# Mutating a minibinder against a DUF952 protein

The target is a DUF952 domain-containing protein from Alphaproteobacteria.

Target sequence: MGSLWRDVATQREGSQSLCNAHRGDAKESSRAMLPPDRLTRAIPHGKTMAMILIYKLFRAAEYDALVAAGETAGAPVDLADGYVHFSTGDQVAVTAAKHFAGVGGLKLLAIDADALGDDLKWEVSRGGALFPHLYRKLRVADVVWVRDLPLQDGQHQFDGVTL

Starting binder: MKKSSKKTGVLIFKDKELEFVFRFENEEELLKRYEKFEYRLLNNPEFFGEEFSPEEIDEMLDEMERRMEEAIKEMEQ

Predicted structure:
Amino acid sequence: MGSLWRDVATQREGSQSLCNAHRGDAKESSRAMLPPDRLTRAIPHGKTMAMILIYKLFRAAEYDALVAAGETAGAPVDLADGYVHFSTGDQVAVTAAKHFAGVGGLKLLAIDADALGDDLKWEVSRGGALFPHLYRKLRVADVVWVRDLPLQDGQHQFDGVTL
Amino acid sequence: MKKSSKKTGVLIFKDKELEFVFRFENEEELLKRYEKFEYRLLNNPEFFGEEFSPEEIDEMLDEMERRMEEAIKEMEQ
């Protein structure tokens, strides 16, 4: 591995600017040309494809603060309760309607629940259902992706989002 | 004081309706973030709630690598 770079961005092309080690001529071969058995684990073992995303709704300022500091204890309600509240895909639209009605500029954050480990607990809350609660600060690195959650005619738009 | 002055880099990448944020304090941390992202995109693209063709994946990874190079260069300044 020498100068270190692994296959990802660095075929050891001798540049410390390792991203450009993929200079145009080789980039297909180093990533898009991964052996099919690496790319096509798309033939799943049922259990290995069970990935659970959980979701956080943040106002833009709350999201910006997370990015700037790298971590957050959450929104005011999270601070008051002592853990970060999340919703499942089945719960998040109701969460938006109940607690964020009319609030524009929301960010929808997706988090891999399995990656959070023991600090994530499933606890009874609204309506007797189990909700995911994180007993530590949420980190930027915990977030898989972010989307804007548009508000149209008073309703947050989840169209086009696979939850 | 004069502690080891650390810069914090933030790379924000958008593709389709998705945004990905890589917050890092050095090149090694940025590479760790990228490796995790690359692994997920190559092995579990459904995790992103979108369908990606092989060409789209290649383009995303190429663009991200270019952006990482720029981010590392800016951090070294």

None of these binders has been made or tested; all structures and binding effects are predictions.

## 1. Arg23→Ala

Arg23, on the binder's second strand, hydrogen-bonds to the backbone of target Val67 and Ala68 and lies against Ala69, Gly70 and Val140. Annotation for Arg23→Ala: predicted to be strongly affinity-reducing, so the starting design remains the current lead. Alanine keeps only the Val140 contact. The lost interactions may contribute, but the binder also moves, which blurs the cause.

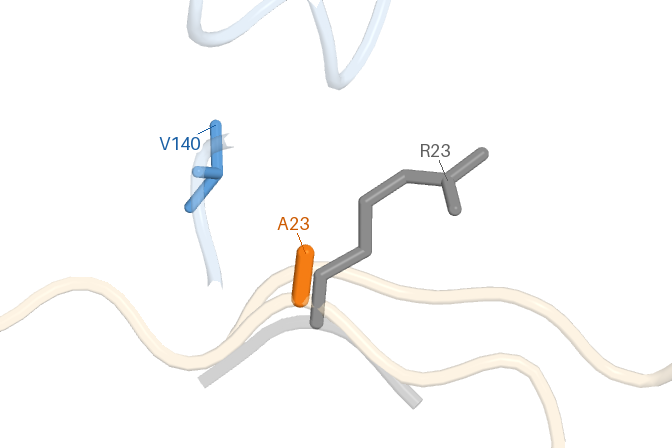
Arg23→Ala beside target Val140, with the old side chain gray, the new one orange and target residues blue. Throughout, dashed lines are the polar contacts of just the one model drawn; some don't hold up in repeat predictions, and the text doesn't count them.

## 2. Glu38→Ala

Glu38, in the binder's first helix, has no consistent target contact. Re: Glu38→Ala, the binder is predicted to bind more tightly, and this becomes the current lead. Alanine has no lasting partner either, so contacts don't explain the gain. It may stabilize the helix or allow the accompanying change in pose.

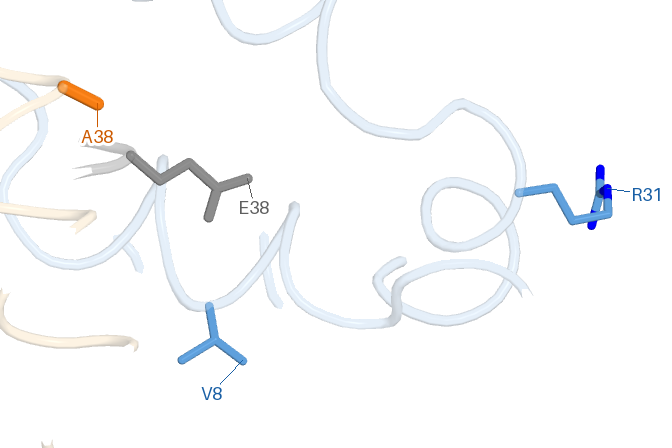
Glu38→Ala with target Val8 and Arg31.

## 3. Glu76→Asp

Glu76, near the end of the binder's second helix, holds on to nothing in the target. The way I see it, Glu76→Asp is a predicted non-event for binding, and it isn't kept. Aspartate also lacks a partner and preserves the charge, probably leaving little to change.

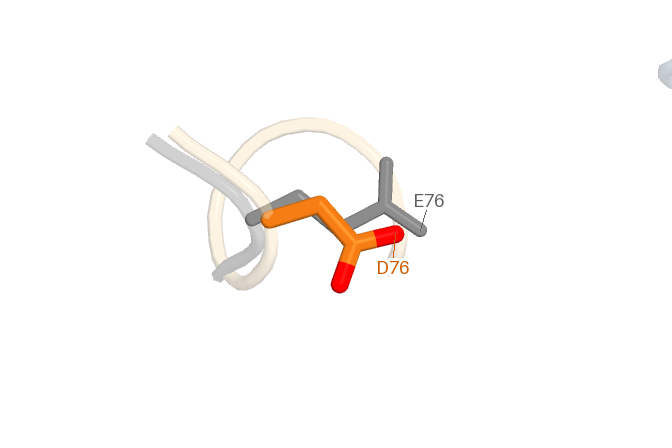
Glu76→Asp, with no target residue close enough to show.

## 4. Leu61→Gln

Leu61, in the binder's second helix, rests against target Arg38. Quick pass on Leu61→Gln: it seems to hurt predicted binding, so leucine stays. Glutamine finds no stable contact. Arginine's stem offers a nonpolar surface, which leucine likely suits better than an amide does.

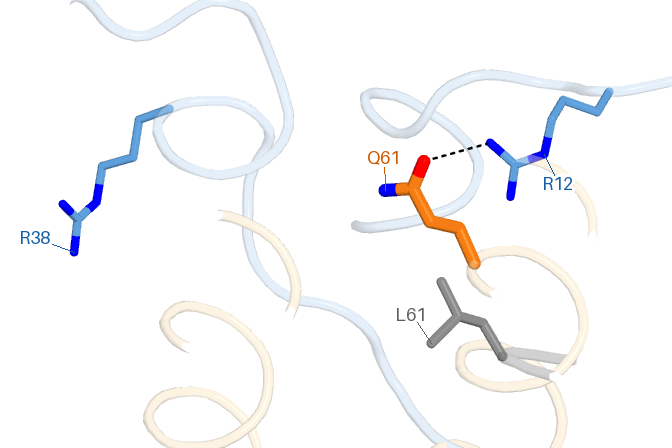
Leu61→Gln with target Arg12 and Arg38.

## 5. Lys32→Gly

Lys32, in the binder's first helix, doesn't reliably reach the target. Annotation for Lys32→Gly: affinity-neutral in the model, and not adopted. Glycine makes no contact either. It usually destabilizes helices, but no such cost is evident here.

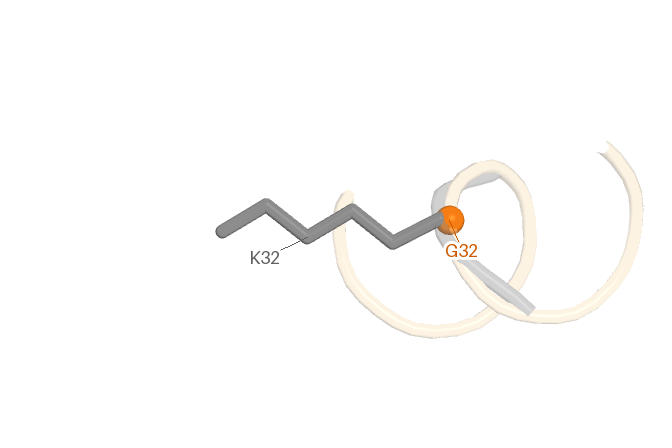
Lys32→Gly, with no target residue nearby.

## 6. Leu18→Asp

Leu18, on the binder's second strand, sits against target Trp145 and Arg147. Re: Leu18→Asp, the binder is expected to bind far more loosely, and the mutation is dropped. Aspartate forms a salt bridge with Arg147 but gives up the packing. The ion pair apparently can't make up for replacing a hydrophobic group with a charge beside the tryptophan.

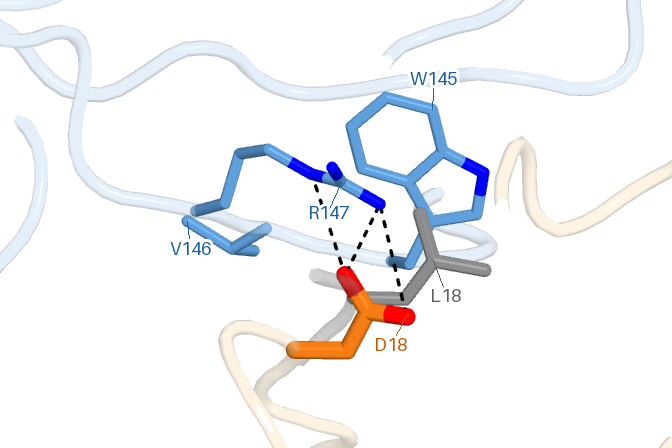
Leu18→Asp with target Trp145, Val146 and Arg147.

## 7. Glu65→Gln

In the current lead, second-helix Glu65 touches target Leu34 and forms a salt bridge with Arg38. The way I see it, Glu65→Gln is a loss for predicted binding, so glutamate stays. The binder shifts, and glutamine meets target Cys19 instead. With size nearly unchanged, the missing negative charge is the likeliest cause.

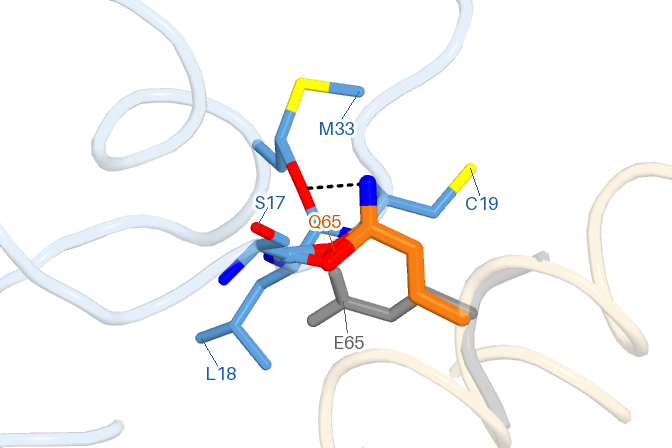
Glu65→Gln with target Ser17, Leu18, Cys19 and Met33.

## 8. Met68→Phe

Met68, further along that helix, leans on target Trp5. Quick pass on Met68→Phe: it looks neutral for predicted binding and isn't carried forward. Phenylalanine loses that contact, while binder Tyr39 picks up target Met49. Either the Trp5 contact is worth little or the two changes offset each other.

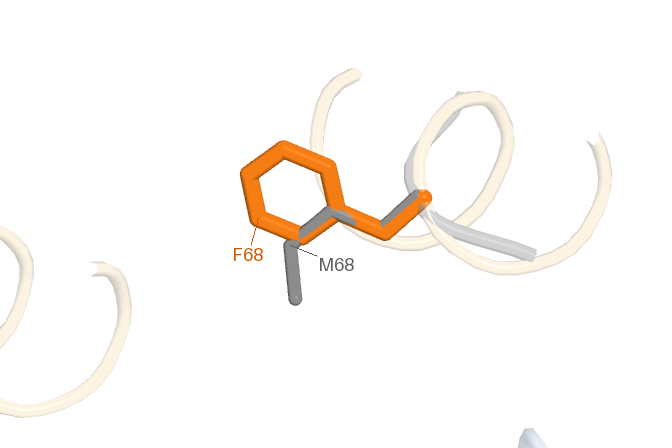
Met68→Phe, with no target residue in range.

## 9. Leu61→Tyr

This mutation returns to binder Leu61, the residue lying against target Arg38. Annotation for Leu61→Tyr: strongly affinity-reducing by prediction, and rejected. Tyrosine hydrogen-bonds to the backbone of target Pro36 in a rearranged complex, where binder Glu19 and Met68 lose their packing on target Tyr63 and Trp5. Glutamine and tyrosine both forfeit the Arg38 contact, suggesting that a medium-sized aliphatic side chain fits best.

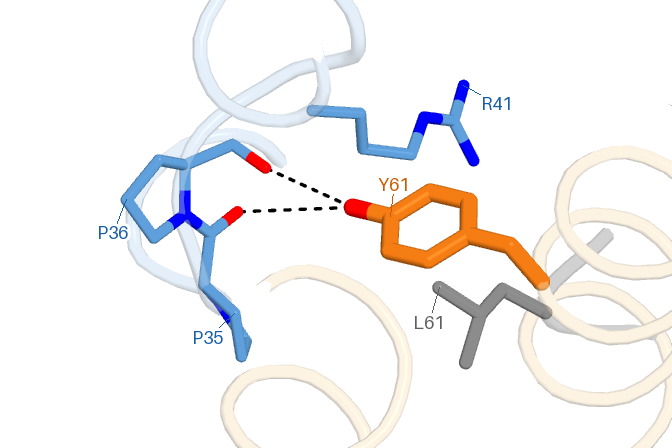
Leu61→Tyr with target Pro35, Pro36 and Arg41.

## 10. Phe47→Gln

Phe47, in the loop between the binder's helices, nestles against target Ala50, Met51 and Leu53, and its backbone hydrogen-bonds to Trp145. Re: Phe47→Gln, tighter binding is predicted, making this the current lead, with Ala38 retained.

Glutamine loses Leu53 but keeps the other contacts and adds a hydrogen bond to the Met51 backbone. This site seems to reward a side chain that can both pack and satisfy a backbone polar group. Binder Asp62 also gains a salt bridge with target Arg6 as the pose adjusts, which may contribute.

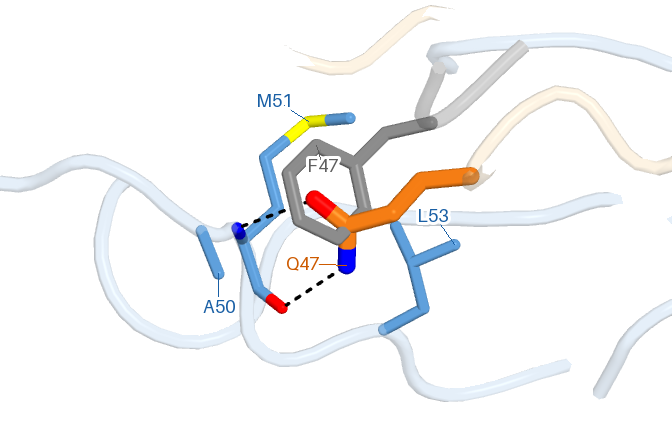
Phe47→Gln with target Ala50, Met51 and Leu53.

## 11. Glu69→Asp

Glu69, in the binder's second helix, has no regular partner on the target. The way I see it, Glu69→Asp is a wash for computed binding, so the current lead stands. Aspartate touches target Met33, while the bridge from binder Asp62 to target Arg6 disappears. That bridge therefore looks dispensable.

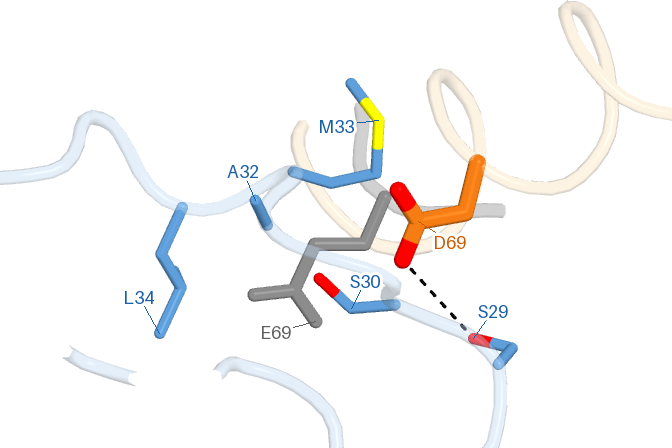
Glu69→Asp with target Ser29, Ser30, Ala32, Met33 and Leu34.

## 12. Phe20→Met

Phe20, on the binder's second strand, presses against target Trp145. Quick pass on Phe20→Met: it appears to hurt modelled binding and is discarded. Methionine only grazes Val144. A flat, rigid ring probably matches the tryptophan better than a flexible chain, even a hydrophobic one.

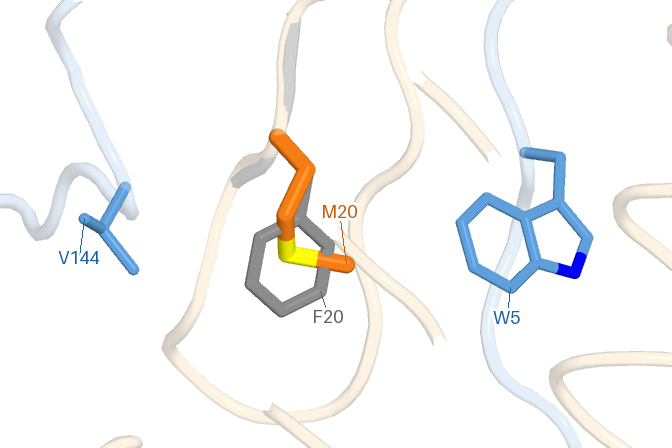
Phe20→Met with target Trp5 and Val144.

## 13. Leu31→Gln

First-helix Leu31 touches target Trp5 in the starting design but has no persistent contact in the current lead. Annotation for Leu31→Gln: expected to be affinity-neutral, and not kept. Glutamine just brushes target Ala32 and Leu34, so this position is probably too peripheral for polarity to matter.

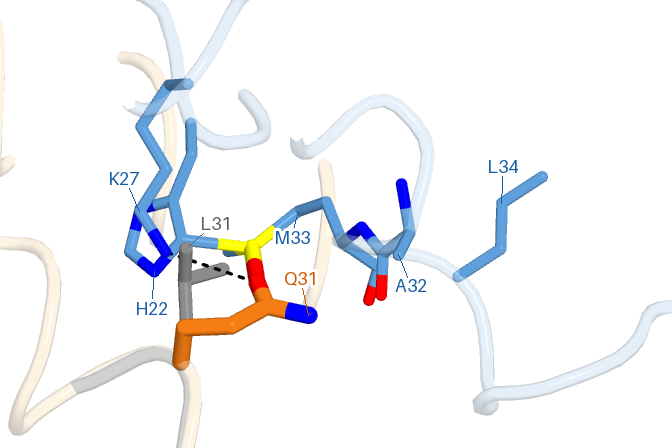
Leu31→Gln with target His22, Lys27, Ala32, Met33 and Leu34.

## 14. Glu35→Asp

Glu35, also in the binder's first helix, makes no dependable target contact. Re: Glu35→Asp, the binder is predicted to bind much like the current lead, which stays. Aspartate gains a salt bridge with target Arg41, but binder Gly49 and Asp62 lose their links to target Arg147 and Arg6. These changes may cancel.

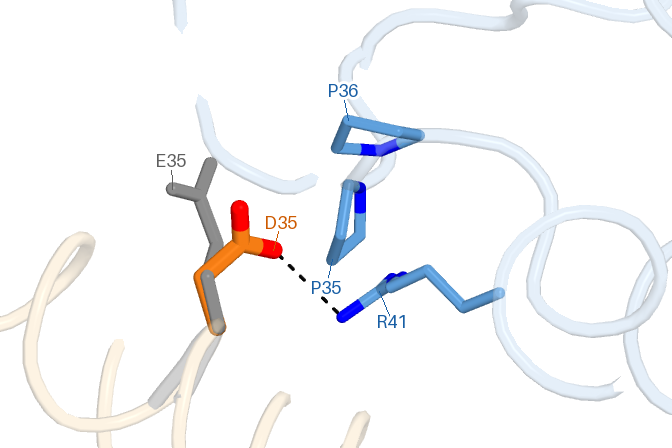
Glu35→Asp with target Pro35, Pro36 and Arg41.

## 15. Arg23→Asn

In the current lead, binder Arg23 still hydrogen-bonds to the backbone of target Val67 and Ala68 and touches Gly70. The way I see it, Arg23→Asn makes no real difference to predicted binding, and arginine stays.

Like alanine, asparagine contacts only Val140, so the lost hydrogen bonds alone can't explain trial 1. New contacts from binder Leu61 and Asp62 to target Arg41 may compensate here. The two mutations also start from different designs, which limits the comparison.

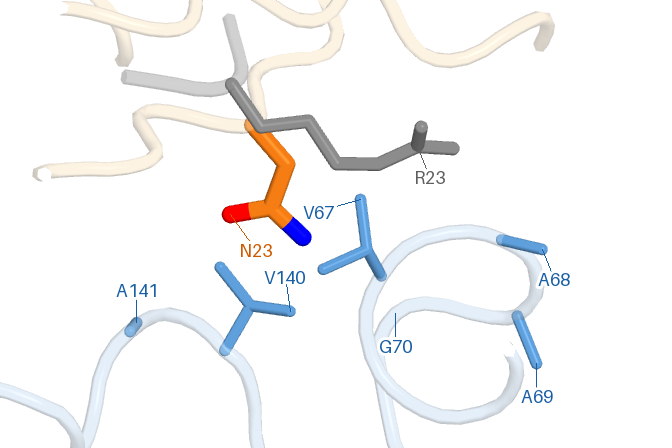
Arg23→Asn with target Val67, Ala68, Ala69, Gly70, Val140 and Ala141.

## 16. Leu31→Val

Binder Leu31, without a firm target contact, now becomes smaller and beta-branched. Quick pass on Leu31→Val: it seems binding-neutral in the model and is left out. Valine only skims target Met33 and Leu34. Together with the glutamine result, that suggests a tolerant position.

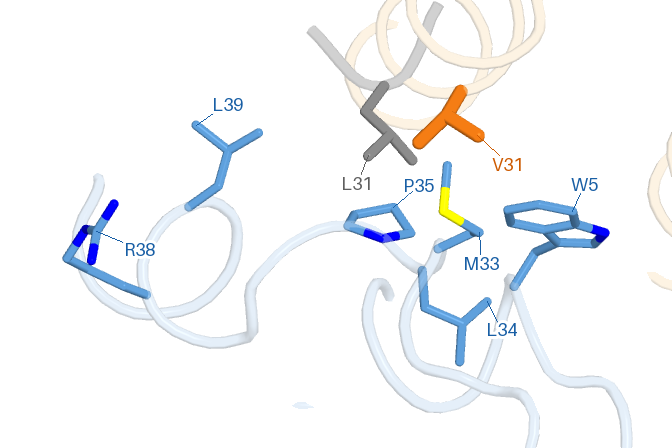
Leu31→Val with target Trp5, Met33, Leu34, Pro35, Arg38 and Leu39.

## The best design and what the target wants

The overall best comes from trial 10 and carries Glu38→Ala and Phe47→Gln. It is predicted to bind far better than the starting design, with a confidently modelled interface.

Final binder: MKKSSKKTGVLIFKDKELEFVFRFENEEELLKRYEKFAYRLLNNPEQFGEEFSPEEIDEMLDEMERRMEEAIKEMEQ

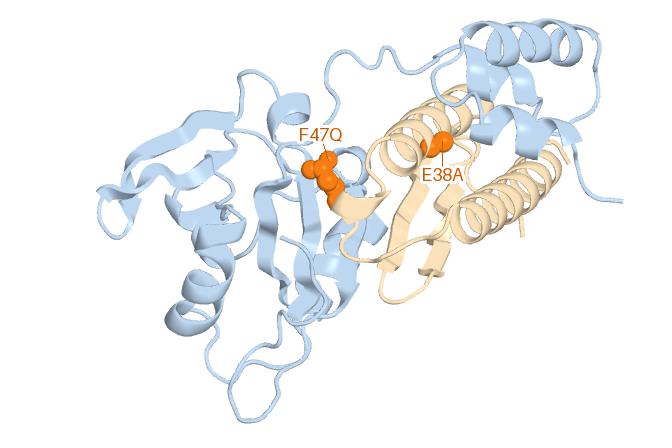
The final complex, with the target pale blue, the binder pale orange and the mutated side chains as orange spheres.

The predictions favor a binder strand lying along the target's strand around Trp145. That tryptophan seems to want a hydrophobic residue at binder position 18 and an aromatic one at 20. Between them, binder Glu19 pairs backbones with target Val146 and hydrogen-bonds to Tyr63, while neighboring Val21 covers target Val67 and Val140. Binder Phe48 also meets Trp145, and Arg40 and Glu50 form salt bridges with target Asp112 and Arg147. Those five positions are never mutated, so their importance is inferred from the structure alone.

Elsewhere on the binder, the predictions favor glutamine at 47, where it reaches the target's Met51 backbone, and alanine over glutamate at 38. They also favor leucine at 61 and glutamate at 65, though both are tested on an earlier lead and neither is a steady contact in the final complex. Position 23 accepts arginine or asparagine, while positions 31, 32, 35, 68, 69 and 76 tolerate the substitutions tried.

The changes to avoid, by prediction, are aspartate at 18, methionine at 20, alanine at 23, glutamine or tyrosine at 61, and glutamine at 65. A new salt bridge or hydrogen bond is no guarantee of better predicted binding, especially when it comes at the cost of hydrophobic packing.